Student: Which surface of the target does this nanobody cover?

Tutor: Mostly strands, plus neighbouring loops and the C-terminal stretch, of an HPr family phosphocarrier protein from Oceanobacillus. Every structure and binding outcome here is computed, not measured.

Student: The target sequence is: MDKIGSYKIKLNDNMHMKEVLKLHQIASNCSSNIYLYREQMIADTKNLPKLLSFFLTTSADQTFSMIIDGENAEKDHKEITSFLERDTINVLYEADYHINEDESIVI

The starting nanobody is: EVQLVESGGGLVQPGGSLRLSCAASRFNVGMLLTYWVRQAPGKGLEWVSEISPFEGTTKYPDSVKGRFTISRDNAKNTLYLQMNSLRPEDTAVYYCAARGAEFVRGKLEPPEDYRGQGTLVTVSS

Folding the sequences together gives this model.
């Protein structure tokens, strides 16, 4: 059984380069896989070029999802949640899913 | 598997009412854009209502505004379309739909639209 966390996020302002780099750093140290998803674009946060492209094309007032696939150590979880408390980020909703290995969901 | 299953269609007289239901599996109706479309005989698909994720803002085209109401029950994971003051031109196959990205085994696919098999509504004397 896998744990999936989902956050619906609206940007209050455009993401600055250093904020994107910080998210990449956090994601790269996590045991979970963290994805950003908006309309026709998906970015693996461990893939810096994709992550940069995602935020370059996401303007203020647009919404997107952050999907956290898997468990993280407590320290890494706190870094993710602390990052989401930035002034540029407004978390609209969050949900947790627990799925079996062969299940699919639409998010 | 992702499924949307419509029900509640049937034969009804002009001026009558019907309530369509759409049972969803493998996604939460409150977290995705969900909507109803219809296809009248010999016509293309026509959008007839939508409800936004989370906030639940509803929208309707002029052809049904004031007569149709989209709603959802998150506990039952079900989308509804209440149709009042039905007219012969409302005769169509009605489909519920959602837009989202499928997730399986740590893989997230690009978003796409999902649509059920439809339920027939016939408005006739």
């Amino acid at each position: 059984m896998d744990k999936i966390g989902s956050y619906k996020i609206k940007l209050n302002d455009n993401m600055h380069m250093k904020e994107v780099l910080k998210l990449h750093q956090i994601a790269s140290n996590c045991s979970s896989n963290i994805y950003l998803y908006r309309e026709q674009m998906i970015a693996d946060t461990k893939n810096l070029p994709k992550l940069l492209s995602f935020f370059l094309t996401t303007s203020a007032d647009q919404t997107f999802s952050m999907i956290i696939d898997g468990e993280n150590a407590e320290k890494d979880h706190k870094e993710i949640t602390s990052f989401l408390e930035r002034d540029t980020i407004n978390v609209l909703y969050e949900a947790d899913y627990h799925i079996n290995e062969d299940e699919s969901i639409v998010i | 598997e992702v499924q949307l299953v419509e029900s509640g269609g049937g034969l009804v007289q002009p001026g009558g009412s019907l309530r369509l239901s759409c049972a969803a599996s493998r996604f939460n109706v409150g977290m995705l854009l969900t909507y109803w479309v219809r296809q009248a005989p010999g016509k293309g698909l026509e959008w007839v209502s939508e409800i936004s994720p989370f906030e639940g803002t509803t929208k309707y085209p002029d052809s049904v505004k004031g007569r149709f109401t989209i709603s959802r029950d998150n506990a039952k994971n079900t989308l509804y379309l209440q149709m009042n003051s039905l007219r012969p031109e409302d005769t169509a196959v009605y489909y519920c739909a959602a837009r989202g990205a499928e997730f399986v085994r740590g893989k997230l696919e690009p978003p796409e639209d999902y649509r059920g098999q439809g339920t027939l509504v016939t408005v006739s004397s």

How do they meet?

Tutor: Numbering runs sequentially along each chain, without an antibody scheme. Binder R26 in CDR1, and A101 and F103 in CDR3, form backbone hydrogen bonds with target V106, I107 and I105, respectively. CDR2 lies by target K8 and Y93.

Student: Suppose G to R at position 106 and E to Y at position 109 were present. Would the nanobody become a poorer binder?

Tutor: No, a better one, by prediction, and both CDR3 changes carry forward. Glycine's backbone hydrogen bond to target Y35 gives way to arginine's salt bridges with target D2 and D69. Either residue at 109 only grazes target I42. Charge pairing plausibly helps, but neither change is tested alone.

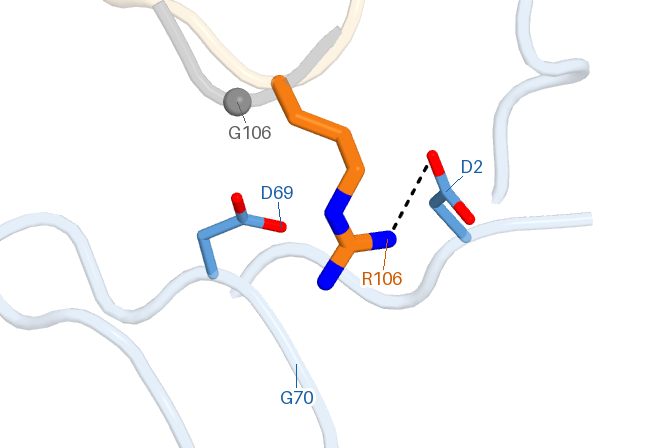
G to R at position 106, with the old residue gray, the new orange, and target D2, D69 and G70 blue. These views use one predicted model apiece and draw its polar contacts as dashes; the text counts only contacts that most of the models share.

Student: What happens to binding with R to P at position 105?

Tutor: It likely goes down against the best design so far. This CDR3 arginine skims target E101, D102 and E103. Proline rests against target I99 and E101, but binder F103 loses target I99 and binder L108 loses target I107. Despite new contacts elsewhere, proline's rigid ring may distort the loop.

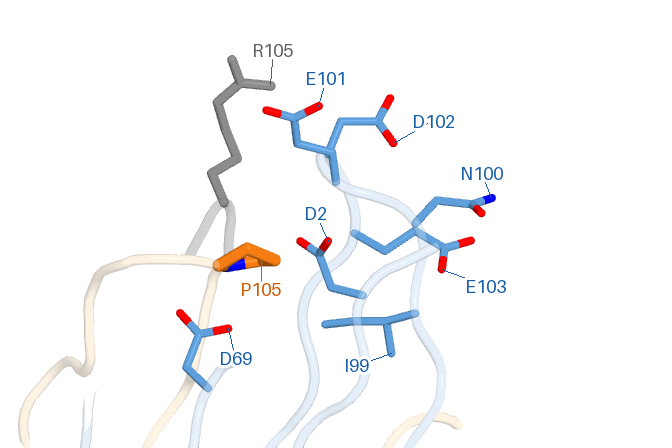
R to P at position 105, beside target I99 through E103.

Student: Give a verdict on F to M at position 27: tighter, looser, or same binding?

Tutor: Tighter, as modelled, so methionine stays. This CDR1 position eases away from target V106, while binder V2 gains target S104 and binder F54 trades target K8 for L92. Those shifts don't clearly explain the gain.

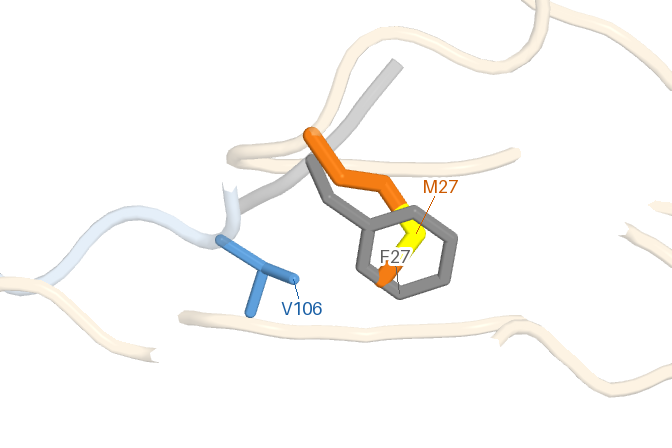
F to M at position 27, beside target V106.

Student: Assume L to V at position 32 were introduced. Is binding predicted to drop?

Tutor: No, it's predicted to stay level, and leucine remains. Both side chains sit against target V106 and I107, so the shorter hydrophobic group seems sufficient at this CDR1 site.

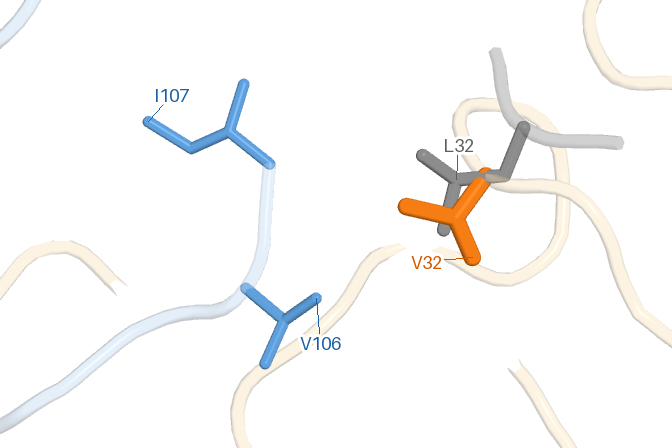
L to V at position 32, with target V106 and I107.

Student: Does Y to I at position 109 leave affinity intact?

Tutor: Yes, predicted affinity is intact. Either residue only brushes target I42, suggesting that the aromatic ring adds little here. Tyrosine stays.

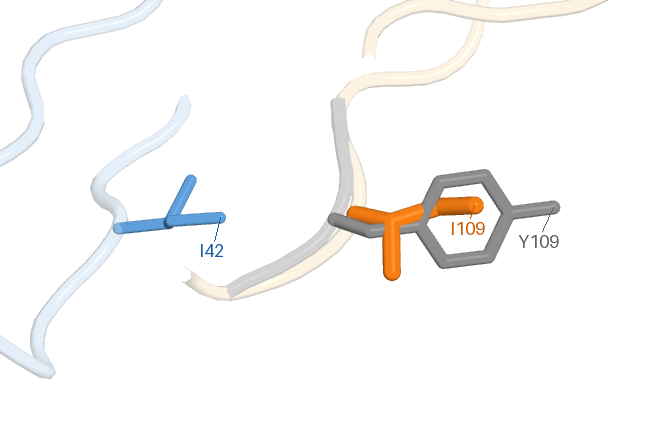
Y to I at position 109, near target I42.

Student: Suppose G to L at position 100 were present. Would this be a poorer binder?

Tutor: Yes, a far poorer one is predicted. This CDR3 glycine lightly touches target V106 and I107. With leucine, no reliable bound arrangement emerges, so crowding is only an inference.

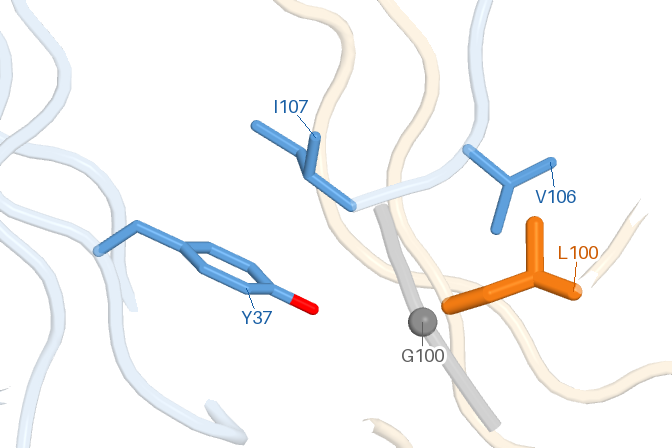
G to L at position 100, with target Y37, V106 and I107.

Student: What happens to binding with Y to F at position 114?

Tutor: It likely stays put, and tyrosine is retained. Both rings lie against target V106 from the end of CDR3, so the hydroxyl appears dispensable.

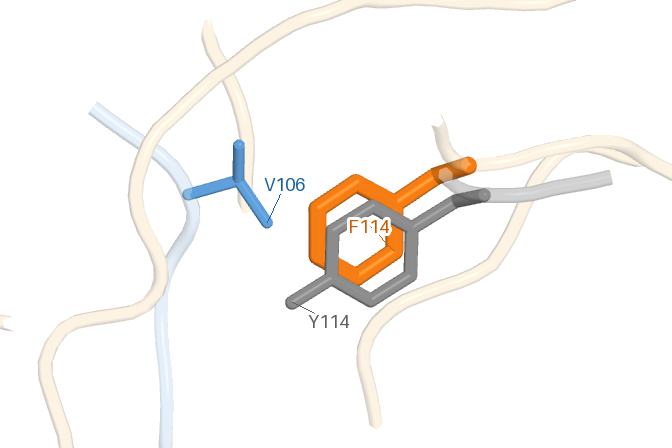
Y to F at position 114, beside target V106.

Student: Your verdict on V to I at position 104: tighter, looser, or the same?

Tutor: The same, by prediction, so valine stays. Both branched side chains meet target S104 from CDR3, and isoleucine's extra carbon finds no new partner.

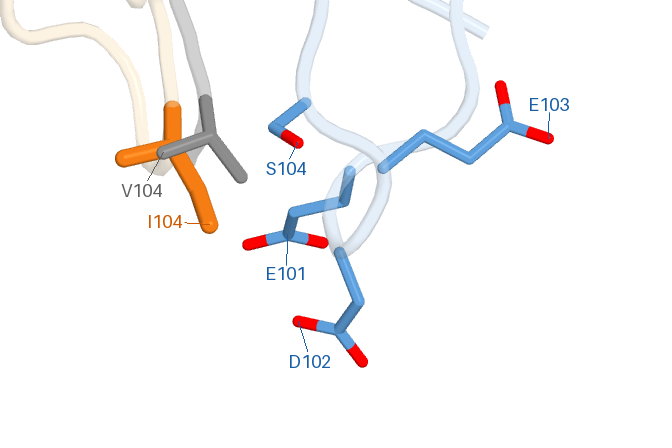
V to I at position 104, alongside target E101 through S104.

Student: Assume F to G at position 54 were introduced. Is binding predicted to drop?

Tutor: No, it's predicted to rise greatly, making this the best design so far. Phenylalanine in CDR2 presses on target L92 and Y93, which glycine hardly reaches. Meanwhile binder N28 gains target A95 and Y97, and binder M27 settles against target V106. Removing bulk, or freeing the backbone, may let CDR1 sit closer.

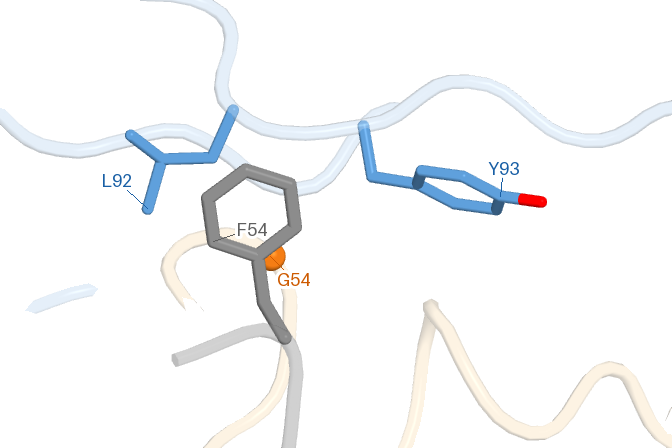
F to G at position 54, with target L92 and Y93.

Student: Does G to A at position 100 leave affinity intact?

Tutor: No, computed affinity drops, so glycine stays. Glycine skims target Y37, V106 and I107; alanine leans on V106, and binder L108 loses target I107. Even a methyl group seems too much, consistent with leucine's larger penalty.

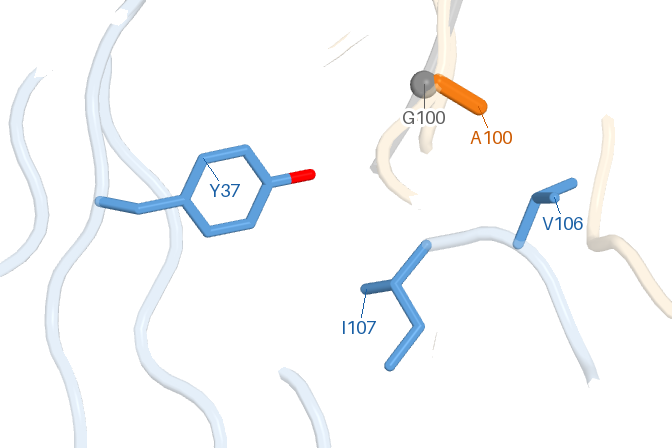
G to A at position 100, with target Y37, V106 and I107.

Student: Suppose R to F at position 99 were present. Would the binder become poorer?

Tutor: No, it's expected to be about as good as before, and arginine remains. Arginine grazes target Q40, and phenylalanine grazes target E39 and Q40. Such slight contact may explain why this CDR3 position accepts very different chemistry.

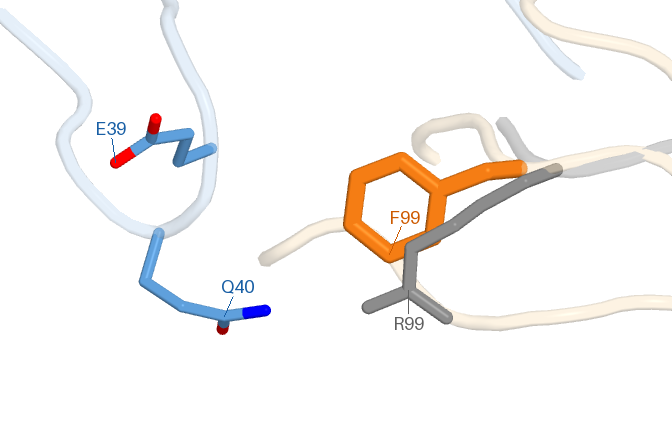
R to F at position 99, near target E39 and Q40.

Student: What happens to binding in the variant with E to D at position 55?

Tutor: It likely stays put. In CDR2, glutamate forms a salt bridge with target K10 and rests on target L92, while the shorter aspartate scarcely reaches either. Those contacts therefore look optional, though glutamate is kept.

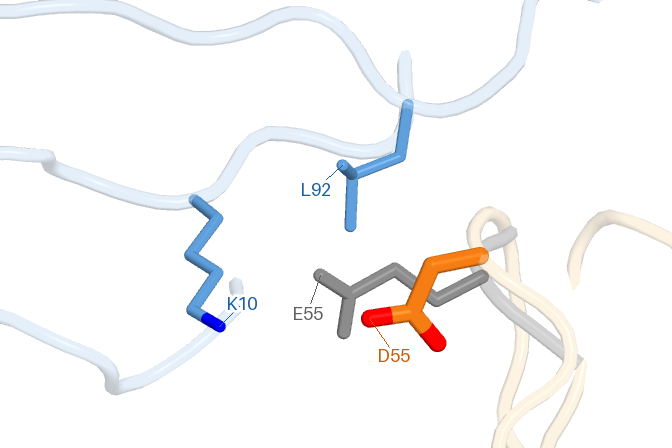
E to D at position 55, with target K10 and L92.

Student: Give a verdict on F to T at position 103 together with P to S at position 110: tighter, looser, or the same?

Tutor: Far looser, by prediction, with no dependable placement on the target. Binder F103 nestles among target I4, D69, I99, I105 and I107, whereas binder P110 just brushes target Q40. Losing a large ring from that mostly hydrophobic patch is the likelier cause, but the pair cannot be separated.

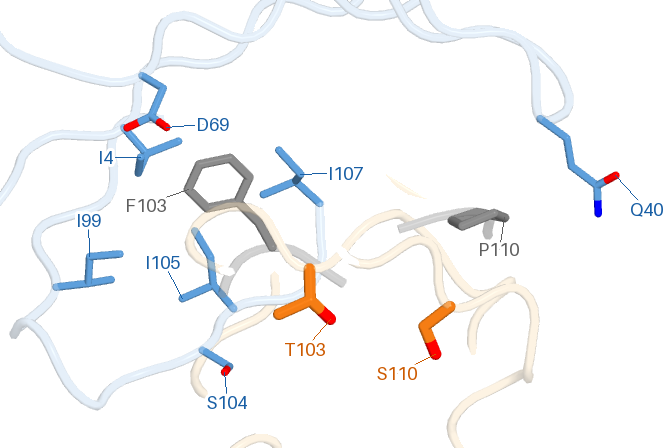
F to T at position 103 and P to S at position 110, with target I4, Q40, D69, I99, I105 and I107.

Student: Assume E to L at position 55 and G to I at position 100 were introduced. Is binding predicted to drop?

Tutor: Yes, it's predicted to drop steeply, and the complex is too uncertain to read. Leucine cannot keep glutamate's salt bridge to target K10, and isoleucine adds bulk near target Y37, V106 and I107. The other variants at binder position 100 suggest crowding, although both changes could contribute.

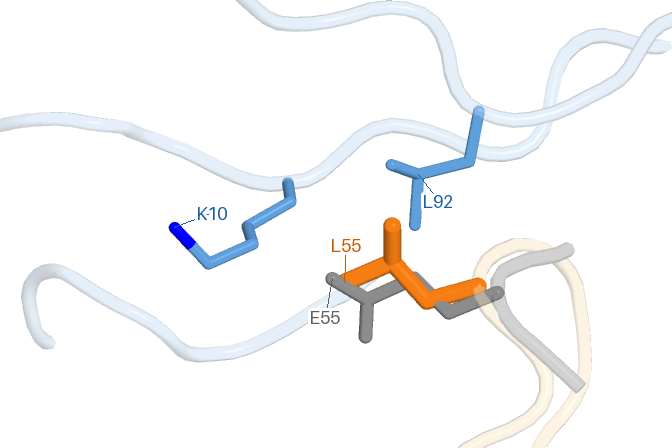
E to L at position 55, with target K10 and L92.

Student: Does G to N at position 54 leave affinity intact?

Tutor: No, modelled affinity drops sharply. Asparagine makes fuller contact with target L92 than glycine does, but binder N28, M31 and P53 lose target A95, Y7 and K8, respectively. Polar asparagine and aromatic phenylalanine both trail glycine, suggesting that size or flexibility matters more than polarity.

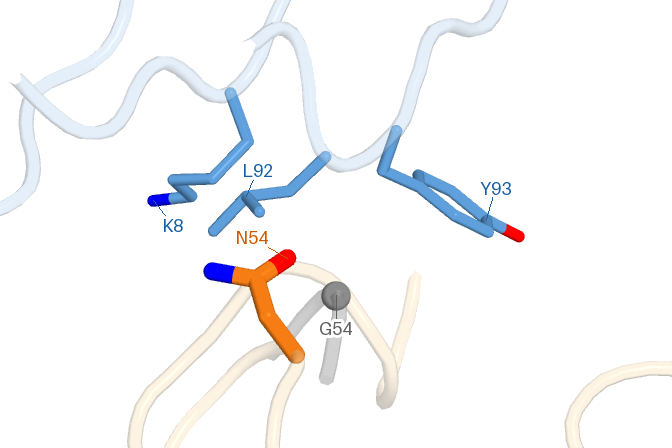
G to N at position 54, with target K8, L92 and Y93.

Student: Suppose R to K at position 105 were present. Would this become a poorer binder?

Tutor: No, it's predicted to be about as good, and arginine stays. In the best design so far, it forms a salt bridge with target D102; lysine only skirts target E101 through E103. A flexible, positive side chain near this acidic loop may be enough.

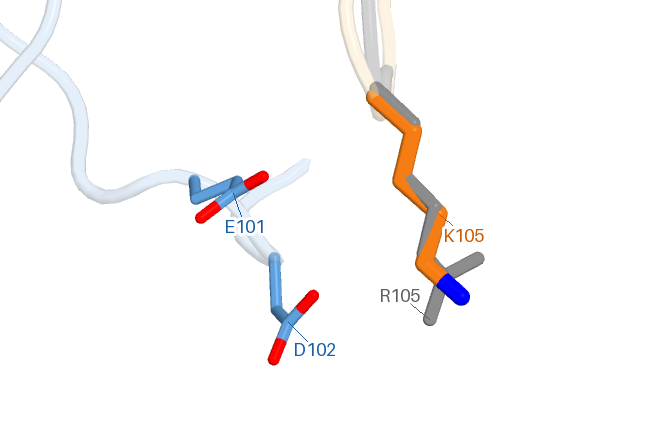
R to K at position 105, near target E101 and D102.

Student: Which design comes out best overall?

Tutor: The one combining F to M at position 27, F to G at position 54, G to R at position 106 and E to Y at position 109. It is predicted to bind far better than the start, with a confidently modelled interface.

Its sequence is: EVQLVESGGGLVQPGGSLRLSCAASRMNVGMLLTYWVRQAPGKGLEWVSEISPGEGTTKYPDSVKGRFTISRDNAKNTLYLQMNSLRPEDTAVYYCAARGAEFVRRKLYPPEDYRGQGTLVTVSS

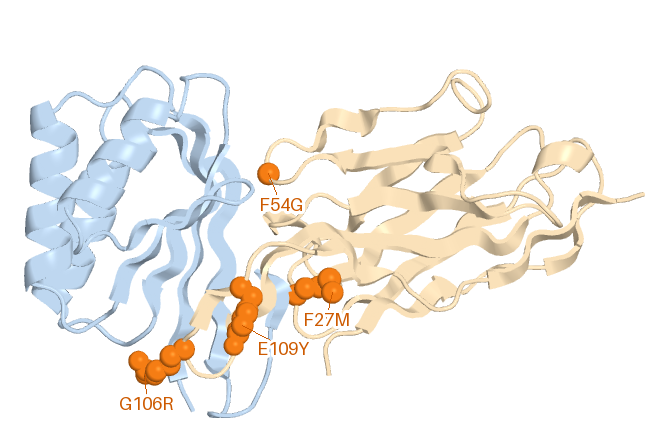
The whole final complex, with the target pale blue, the binder pale orange, and side chains that differ from the start as orange spheres.

Student: So what does this target want from a binder?

Tutor: The predictions favor backbone pairing from binder R26, A101 and F103 to the target's last strand, surrounded by hydrophobic side chains: F103 among the target's isoleucines, with binder L32, L108 and Y114 nearby. In CDR1, methionine is preferred to phenylalanine at 27, while binder N28 and M31 cover the strands around target A95 and K8.

They also favor positive charge facing the target's acids, with binder R26 by E103 and binder R106 by D2 and D69, though R106 is only assessed alongside another change. Binder positions 32, 55, 99, 104, 109 and 114 tolerate the single changes tried, and 105 accepts lysine.

Finally, they favor glycine at binder positions 54 and 100, where the target seems to leave little room. They argue against larger residues at either site, proline at 105, and replacing binder F103 and P110 together with small polar residues.